Editing an antibody against ribosome-binding factor A

A glutamate on a helix of ribosome-binding factor A from Entomospira sits among the heavy-chain loops of the starting antibody Fv, its negative charge met by a lysine and an arginine. Every structure and every effect on binding described here is computed, not measured.

Target: MNTRRQQRLASTIEQTIMLAISQGEIKDPRVKSEIVITEIDLARDMSQVKVYVGSYLSKDELERAVEGLNSASGLMRSILGRVLQTKQTPRPIFIMDERLKEGFYLGKKIVQANRAAGITEEDVKKAQAEGFGQE

Starting antibody: VH: EVQLVESGGGLVKPGGSLKLSCAASGFTFSNYAMSWVRQSPEKRLEWVATIKASGSQTYYPDSVKGRFTISRDNAKNTLYLQMSSLRSDDTAIYYCTRASLGSRAMDYWGQGTILTVSS VL: DIVVTQSPKFMSTSAGDRVSITCKARQDILSFLNWYQQKPGQSPKLLIYRASNRYTGVPDRFTGSGSGTDFTLTISSVQSEDVADYFCQQGFLYPFTFGAGTKLELK

A model of the two together, with the target as the first chain:
């Protein structure tokens, strides 16, 4: 399987699972519609797909949502099987994306330092104000 | 402090190519998805590309698909945009952005670099 | 593609007024709508994420509301530093799309 095909499959998997969650196809009450997929890691042999999930929900709520998603792994695999049209349907494994919590905390720490409009030296500032492109 | 600094903009003729770079600092670059967003002379914003934190997945709108390639070097904390088959409607300010967790938002924007495609 | 339509295109108001900007998506995007502020000569800045959550450092006078297809950004008491362009953006499905923008001016 080449890298372009694997990327197209991963993209299809992401969109399919995102839609299934958002449309309420997973009945487990721990699964919230606000969950987003942050990364897909599809095994080369198509045996499994690791699905990294994030949200702004509390850590406890996200952990419970991941548990709910994994308990519905069989249903989710069935949904993927209808869409992928491949000989083997990978088994989804849902994982909380620990990296994404850092982004919100980091934003809070640095706001005071970085909100100065430090683009006084660049023609970009003039273009943003004037709507450049007058040629 | 988070910094995103774009470079590589310039004047290019239609059909030409150009590669933009974005140097990132002040955060763990390899933990974040990154995007390019452009702003036309009419100030319209258009999402141009996203790359996931690992570099394993990339996404594009139809307007640039097949002509633009987003890439990253996590060892160098650098994001790239290779552009080819440039057209006059690619003329814009190009912003390097950090993609926010969960909400699929661009929570930090660089200062931008200007691409002009003109004969 | 999920088109988002922003209105009004222009708004002229007085300091202290309450103003509202709307963003309508052609299809249900749940709460995956973000708002950005772009002051003259600056890059856009994230203002509101997930329809109603203020980003770090955003004053309390900015309030986001709505879900599904209809979203509103409200500034409860406009200040002079709020003169800017405002953009909505859906982050539900690729390709992500922006509204056309609203220019806020003071009289």
């Amino acid at each position: 399987m080449n890298t372009r095909r694997q990327q197209r499959l991963a993209s299809t998997i992401e969109q399919t699972i995102m839609l299934a969650i958002s449309q309420g196809e997973i009945k487990d009450p721990r699964v919230k519609s606000e969950i987003v997929i942050t990364e897909i890691d599809l095994a080369r042999d198509m045996s499994q797909v690791k699905v990294y999930v994030g949200s702004y929900l509390s850590k406890d709520e996200l952990e419970r949502a991941v548990e709910g998603l994994n308990s519905a792994s069989g249903l989710m695999r069935s949904i993927l099987g209808r869409v992928l049209q491949t000989k083997q349907t990978p088994r989804p494994i849902f994982i909380m994306d620990e990296r994404l919590k850092e982004g919100f905390y980091l934003g809070k720490k640095i706001v005071q330092a970085n909100r100065a409009a430090g683009i006084t030296e660049e023609d970009v500032k003039k273009a943003q104000a004037e709507g450049f492109g007058q040629e | 402090e988070v910094q995103l600094v774009e470079s590589g903009g310039g004047l290019v003729k239609p059909g030409g190519s150009l590669k933009l770079s974005c140097a990132a600092s002040g955060f763990t670059f390899s933990n974040y998805a990154m995007s390019w967003v452009r702003q036309s002379p009419e100030k319209r914003l258009e999402w141009v590309a996203t790359i996931k934190a690992s570099g394993s997945q990339t996404y594009y709108p139809d307007s640039v698909k097949g002509r633009f390639t987003i890439s990253r070097d996590n060892a160098k904390n650098t994001l790239y945009l290779q552009m080819s088959s440039l057209r006059s409607d690619d003329t814009a300010i190009y912003y390097c952005t950090r993609a926010s967790l969960g909400s699929r938002a661009m929570d930090y924007w660089g200062q931008g670099t200007i691409l002009t495609v003109s004969s | 593609d999920i088109v988002v339509t922003q209105s009004p295109k222009f708004m002229s108001t007085s300091a202290g007024d309450r103003v509202s900007i709307t963003c309508k998506a052609r299809q249900d995007i749940l709460s995956f709508l973000n708002w950005y502020q772009q002051k003259p000569g600056q890059s856009p800045k994230l203002l509101i994420y997930r329809a109603s959550n203020r980003y770090t450092g955003v004053p309390d006078r900015f309030t986001g509301s709505g879900s599904g297809t209809d979203f509103t950004l409200t500034i409860s008491s406009v200040q002079s530093e709020d003169v800017a362009d405002y953009f909505c953006q859906q982050g539900f499905l690729y390709p992500f799309t922006f509204g056309a923008g609203t220019k806020l001016e003071l009289k």

That glutamate is E14. Antibody residues are marked heavy or light, and unmarked residues belong to the target. Numbering is sequential along each chain and follows no antibody scheme. Each design is made from, and compared with, the incumbent, the best design so far.

1. Does heavy N31T+K52Y+R104Y raise, lower or preserve predicted binding? Heavy N31 lies against R99, heavy K52 and R104 form salt bridges with E14, and heavy K52 also touches T38. It lowers it sharply. No reliable complex emerges, plausibly because neutral tyrosines leave E14 without a positive partner.

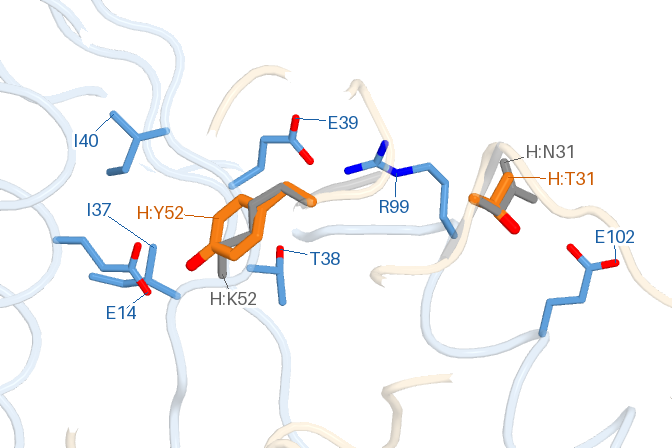
Heavy K52Y and N31T on the earlier pose near E14, T38 and R99, with old side chains gray, new ones orange and target residues blue. Only one of the repeated predictions is pictured each time, with dashes for its possible hydrogen bonds; the text counts only contacts that most of the models share.

2. What's the verdict on heavy K52L+G102S? Heavy K52 pairs with E14, and heavy G102 grazes V36 and L100. Very unfavourable, with much weaker predicted binding. The placement is again uncertain. Leucine cannot offset an acid's charge, which makes the lost lysine a suspect, though the serine may contribute.

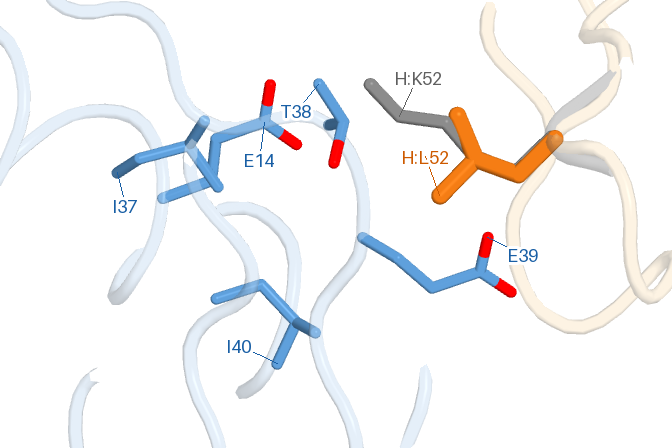
Heavy K52L on the earlier pose, beside E14, T38 and E39.

3. Is heavy S100I+R104D enhancing, neutral or detrimental for predicted affinity? Heavy S100 brushes F104, and heavy R104 bridges to E14. Roughly neutral, so the incumbent stays. In a shifted pose, the isoleucine packs against Y56 and the aspartate skims it. Heavy A53 gains a backbone hydrogen bond to E39, and heavy L101 meets V36 and S55. These gains may compensate for the arginine, whose salt bridge is evidently dispensable here.

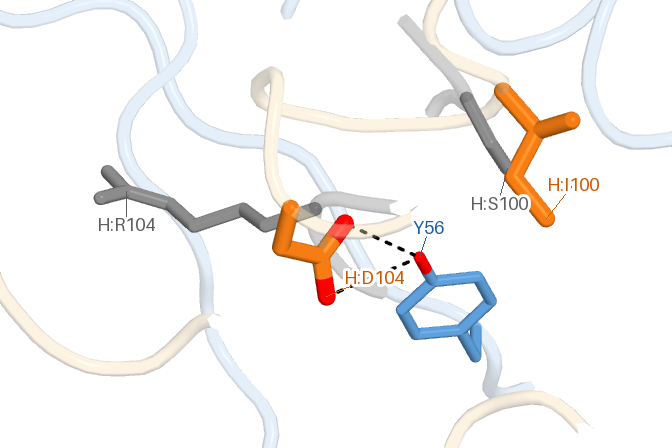
Heavy R104D and S100I near Y56, with the old antibody laid onto the new pose.

4. Would swapping the incumbent for heavy Y59V+L101M + light Y94F improve predicted binding? Heavy Y59 rests on S11 and hydrogen-bonds to E14, heavy L101 rests on F104, and light Y94 grazes E14 and Q15. No, a major setback. The antibody finds no dependable position. Both tyrosine hydroxyls near E14 disappear, a possible cause, but no edit can be singled out.

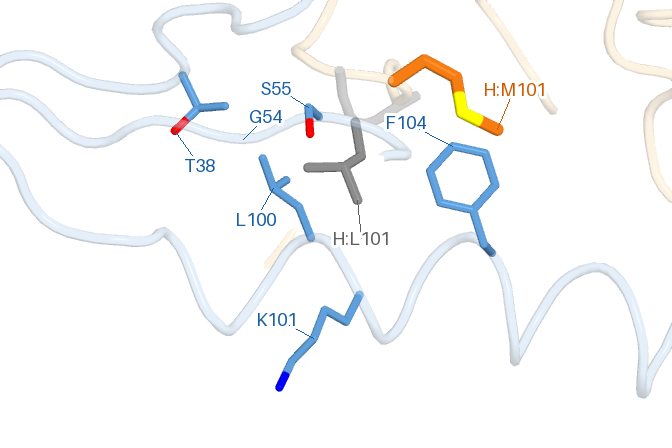
Heavy L101M on the earlier pose, near S55, L100 and F104.

5. Does heavy Q57R + light R50K strengthen, weaken or maintain modelled binding? Heavy Q57 packs against I40 and hydrogen-bonds to its backbone, while light R50 lies along E34. It weakens it. The new arginine rests on A10 instead, and the lysine only skims S33 and E34. Glutamine's amide probably fits the exposed strand backbone better, although both edits give up contact.

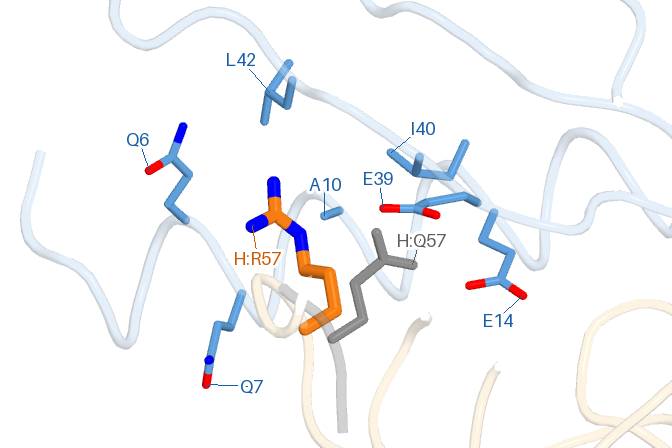
Heavy Q57R among A10, E14 and I40.

6. What's the verdict on heavy S56K + light F92L? Heavy S56 hydrogen-bonds to E39, and light F92 presses on M18 and S22. Very favourable: predicted binding improves greatly, and this becomes the incumbent. The pose moves, leaving the lysine just touching Q7 and D41 and the leucine just touching M18 and S22, while light Y49 leaves F104. Lysine may suit the acidic neighbourhood, but these sparse contacts do not explain the gain.

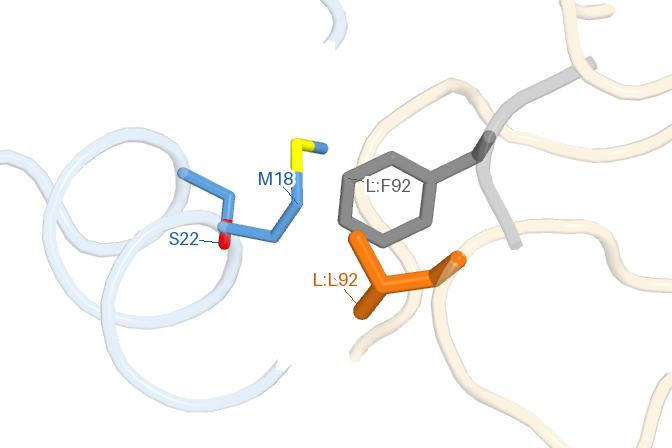
Light F92L beside M18 and S22.

7. How does light T56S+L92E classify for predicted affinity: enhancing, neutral or detrimental? Light T56 has no consistent contact, and light L92 grazes M18 and S22. Strongly detrimental. In an altered pose, the serine meets G107 and K108, bonding to the latter's backbone, and the glutamate brushes Q15 and L19. Light L30 loses S22, and light R50 loses the hydrogen bond it now makes to E34's backbone. A charge beside this largely nonpolar patch may be the problem.

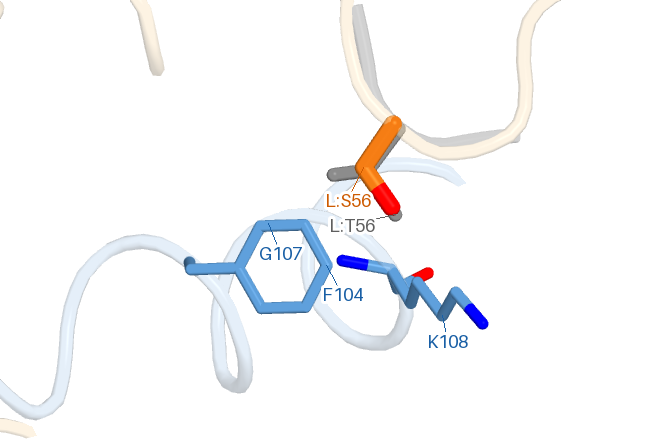
Light T56S near G107 and K108, with the old antibody laid onto the new pose.

8. Would heavy K56S+Q57K+R104F be expected to bind better than the incumbent? Heavy K56 brushes Q7 and D41, heavy Q57 holds I40, and heavy R104 pairs with E14 and lies on M18. No, a severe setback. No trustworthy pose results. Undoing an edit from design 6 while removing the amide and a salt bridge may be too much at once.

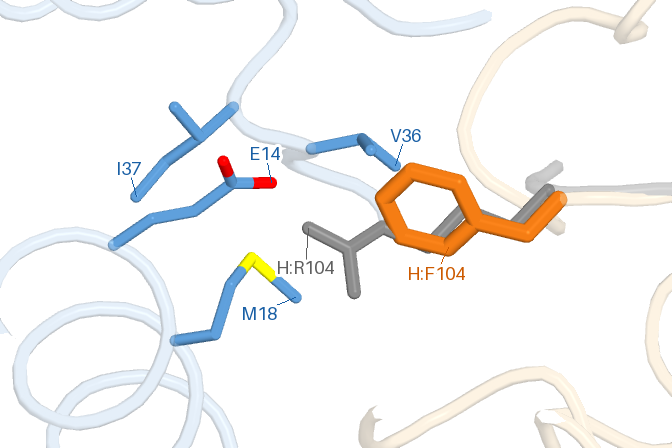
Heavy R104F on the earlier pose, near E14, M18 and V36.

9. Does heavy Q57R+G102S + light Y94D raise, lower or preserve computed binding? Heavy Q57 bonds to I40's backbone, heavy G102 grazes E34, V36 and Y56, and light Y94 packs against Q15 and bonds to it through its own backbone. It lowers it greatly. The pose shifts, with the arginine again on A10, the serine on V36 and the aspartate scarcely reaching Q15. Light F32 gains S22, but light R50 loses E34. Loosening the hold on I40, Q15 and E34 together probably outweighs the new packing.

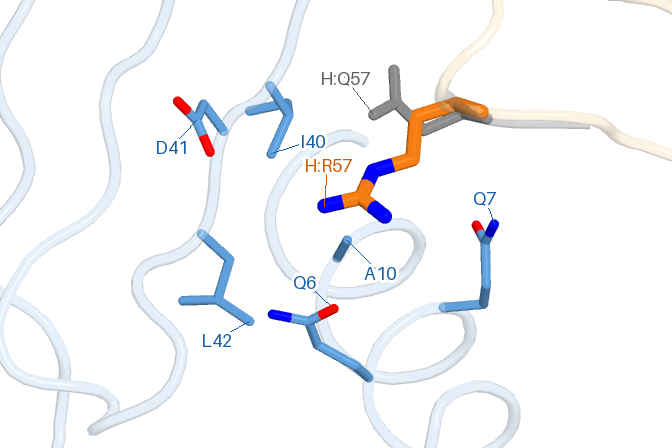
Heavy Q57R near A10 and I40, with the old antibody laid onto the new pose.

10. What's the verdict on heavy G102A + light L92F? Heavy G102 has only glancing contact with E34, V36 and Y56, as does light L92 with M18 and S22. Neutral. Predicted binding is about unchanged, and the incumbent stays. The complex rearranges so that the alanine meets S55 and Y56 and the phenylalanine meets L19 and S22. Heavy Q57 gains a hydrogen bond to E14, while light R50 loses its bond to E34. Restoring phenylalanine with little effect hints that heavy S56K mattered in design 6, unless the alanine masks a loss.

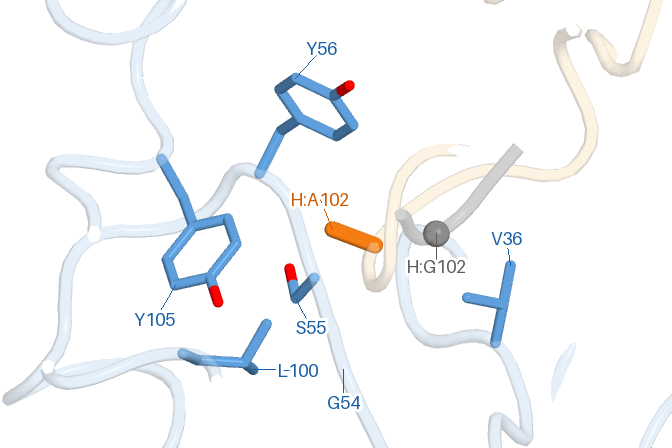
Heavy G102A beside V36, S55 and Y56.

11. Is the modelled effect of heavy T58R + light L93G on affinity enhancing, neutral or detrimental? Heavy T58 makes no lasting contact, and light L93 packs against Q15. Detrimental. The arginine hardly reaches Q7, and the glycine hardly reaches Q15. The changed pose brings heavy K52 against E39 and adds hydrogen bonds from heavy P41 and K43 to F132 and A129, but separates light R50 from E34. Glycine probably costs packing and makes the loop floppier.

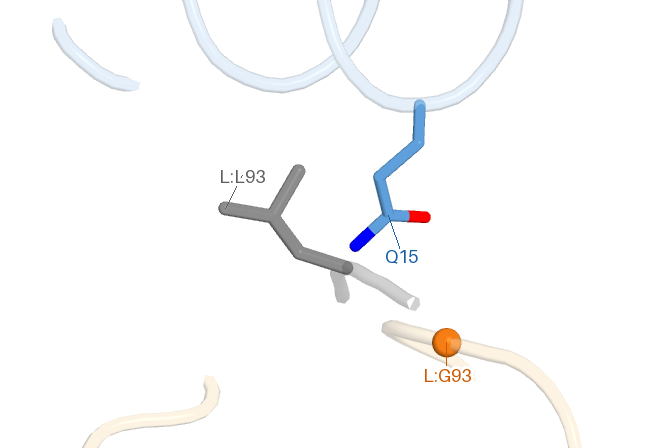
Light L93G beside Q15.

12. Would replacing the incumbent with heavy S103T + light Y49F improve predicted binding? Heavy S103 brushes V36 and Y56, and light Y49 packs against the target's Y56. Yes, an improvement, and the new incumbent. With a shift in pose, both threonine and phenylalanine lie against Y56. Threonine's extra methyl group plausibly adds packing on that ring, though its effect is not isolated.

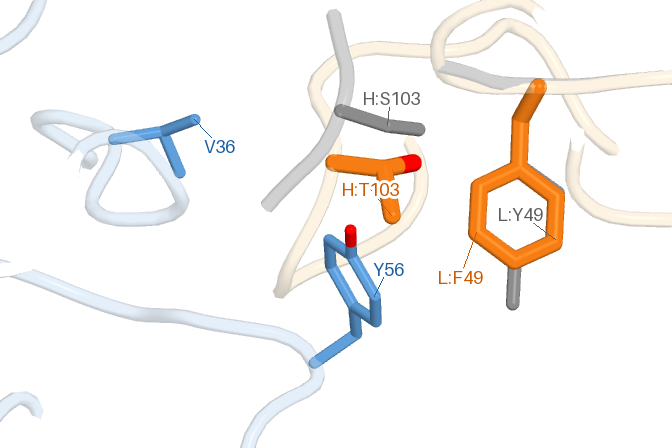
Light Y49F and heavy S103T near V36 and Y56, with the old antibody laid onto the new pose.

13. Does heavy Y59W + light F49W+L92S raise, lower or preserve expected binding? Heavy Y59 touches S11 and bonds to E14, light F49 rests on Y56, and light L92 skims M18 and S22. It lowers it steeply. The complex cannot be modelled with confidence. The tryptophans may be too bulky, or serine a poor match for M18.

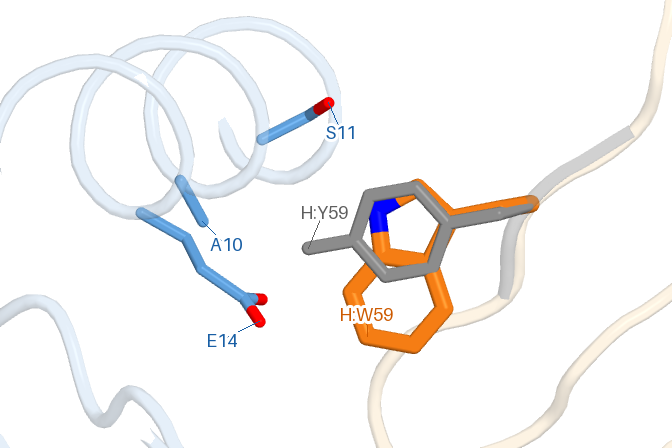
Heavy Y59W on the earlier pose, near A10, S11 and E14.

14. What's the verdict on heavy A53D + light L93T? Heavy A53 sits at the edge of E39 and R99, and light L93 rests on Q15. Very unfavourable, with far weaker predicted binding. No convincing placement is found. Aspartate may be repelled by E39, and threonine offers Q15 less nonpolar surface than leucine.

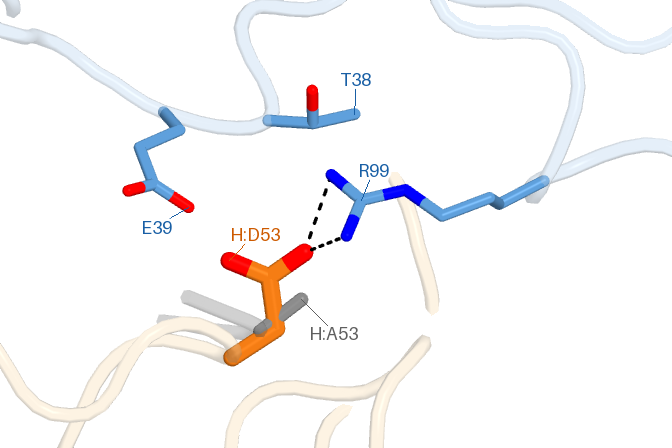
Heavy A53D near T38, E39 and R99.

15. Is heavy Y59V+L101V enhancing, neutral or detrimental for computed affinity? Heavy Y59 contacts S11 and E14, and heavy L101 now rests on L100. About neutral, so the incumbent stands. In a shifted pose, heavy V59 just reaches S11, heavy V101 keeps L100, and heavy T103 leaves Y56. Heavy N31 and K52 gain hydrogen bonds to the backbones of R99 and T38, and heavy K52 packs on E39, perhaps offsetting the losses. Heavy Y59V alone is therefore an unlikely explanation for design 4.

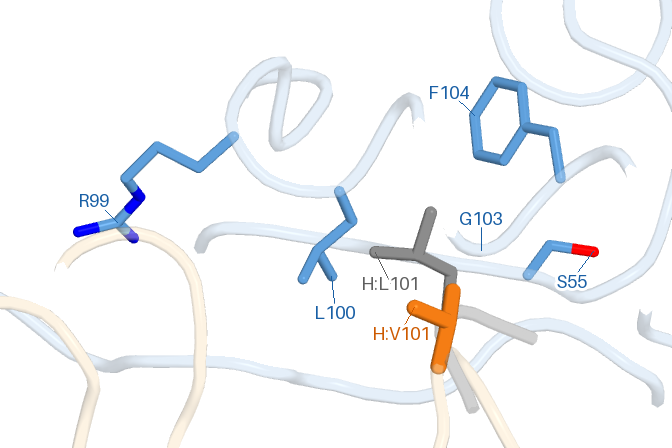
Heavy L101V near R99, L100 and F104.

16. Would swapping in heavy L101M + light L30T+F49Y improve on the incumbent's predicted binding? Heavy L101 packs against L100, light L30 against S22, and light F49 against Y56. Yes, an improvement, and it is carried forward. The methionine reaches R99 as well as L100, while the threonine keeps S22 and the restored tyrosine keeps Y56. Methionine's flexible reach may help, but it also appears in design 4, so any benefit seems to depend on its companions.

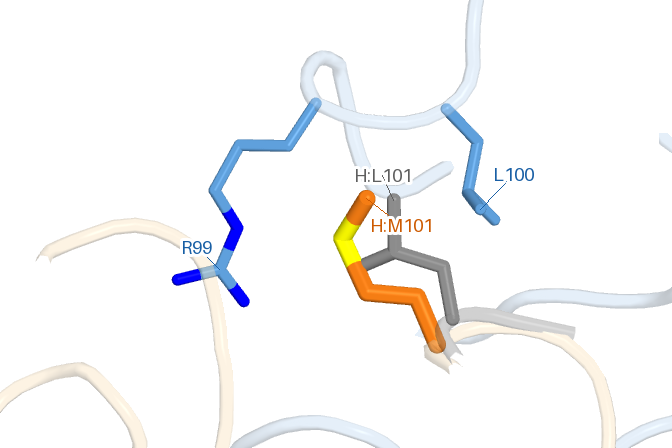
Heavy L101M beside R99 and L100.

Design 16 is the best overall, with a confidently modelled interface and far better predicted binding than the start. It carries heavy S56K+L101M+S103T + light L30T+F92L.

Final antibody: VH: EVQLVESGGGLVKPGGSLKLSCAASGFTFSNYAMSWVRQSPEKRLEWVATIKASGKQTYYPDSVKGRFTISRDNAKNTLYLQMSSLRSDDTAIYYCTRASMGTRAMDYWGQGTILTVSS VL: DIVVTQSPKFMSTSAGDRVSITCKARQDITSFLNWYQQKPGQSPKLLIYRASNRYTGVPDRFTGSGSGTDFTLTISSVQSEDVADYFCQQGLLYPFTFGAGTKLELK

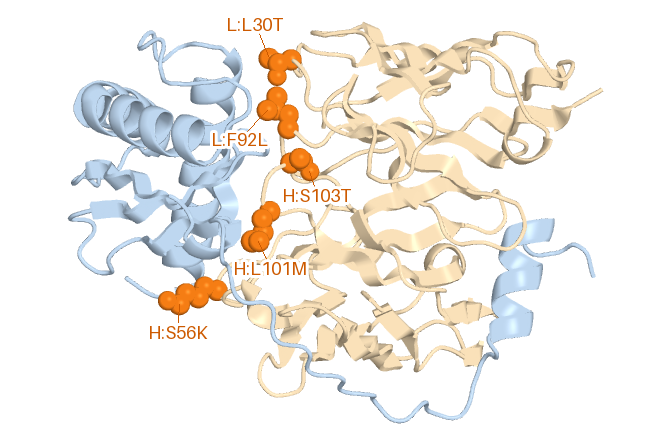
The final complex, target pale blue and antibody pale orange, with side chains that differ from the start as orange spheres.

What does this target want? The predictions favor positive and hydrogen-bonding partners around E14: heavy K52, Q57, Y59 and R104. The lysine and glutamine look the safest to keep, since every design replacing either fares worse, though always alongside other edits. The tyrosine and arginine can each go when the pose compensates. Along the strand, E39 takes hydrogen bonds from small heavy A53 and S54, and I40 from heavy Q57, with lysine favored nearby at heavy 56.

Elsewhere the predictions favor packing: heavy T103 and an aromatic light 49 on Y56, heavy M101 on R99 and L100, light F32 on M18 and V36, and light L93 and Y94 on Q15. Light R50 adds hydrogen bonds to the backbone of S33 and E34. Framework residues, including heavy I93 and I114, also contact the target's C-terminal region around F132, but no edit tests them.

The predictions argue against acids at heavy 53 or light 92 and 94, serine at heavy 102, shrinking light L93, and tryptophans at heavy 59 and light 49 together. Each warning comes from combined edits, so none is established alone.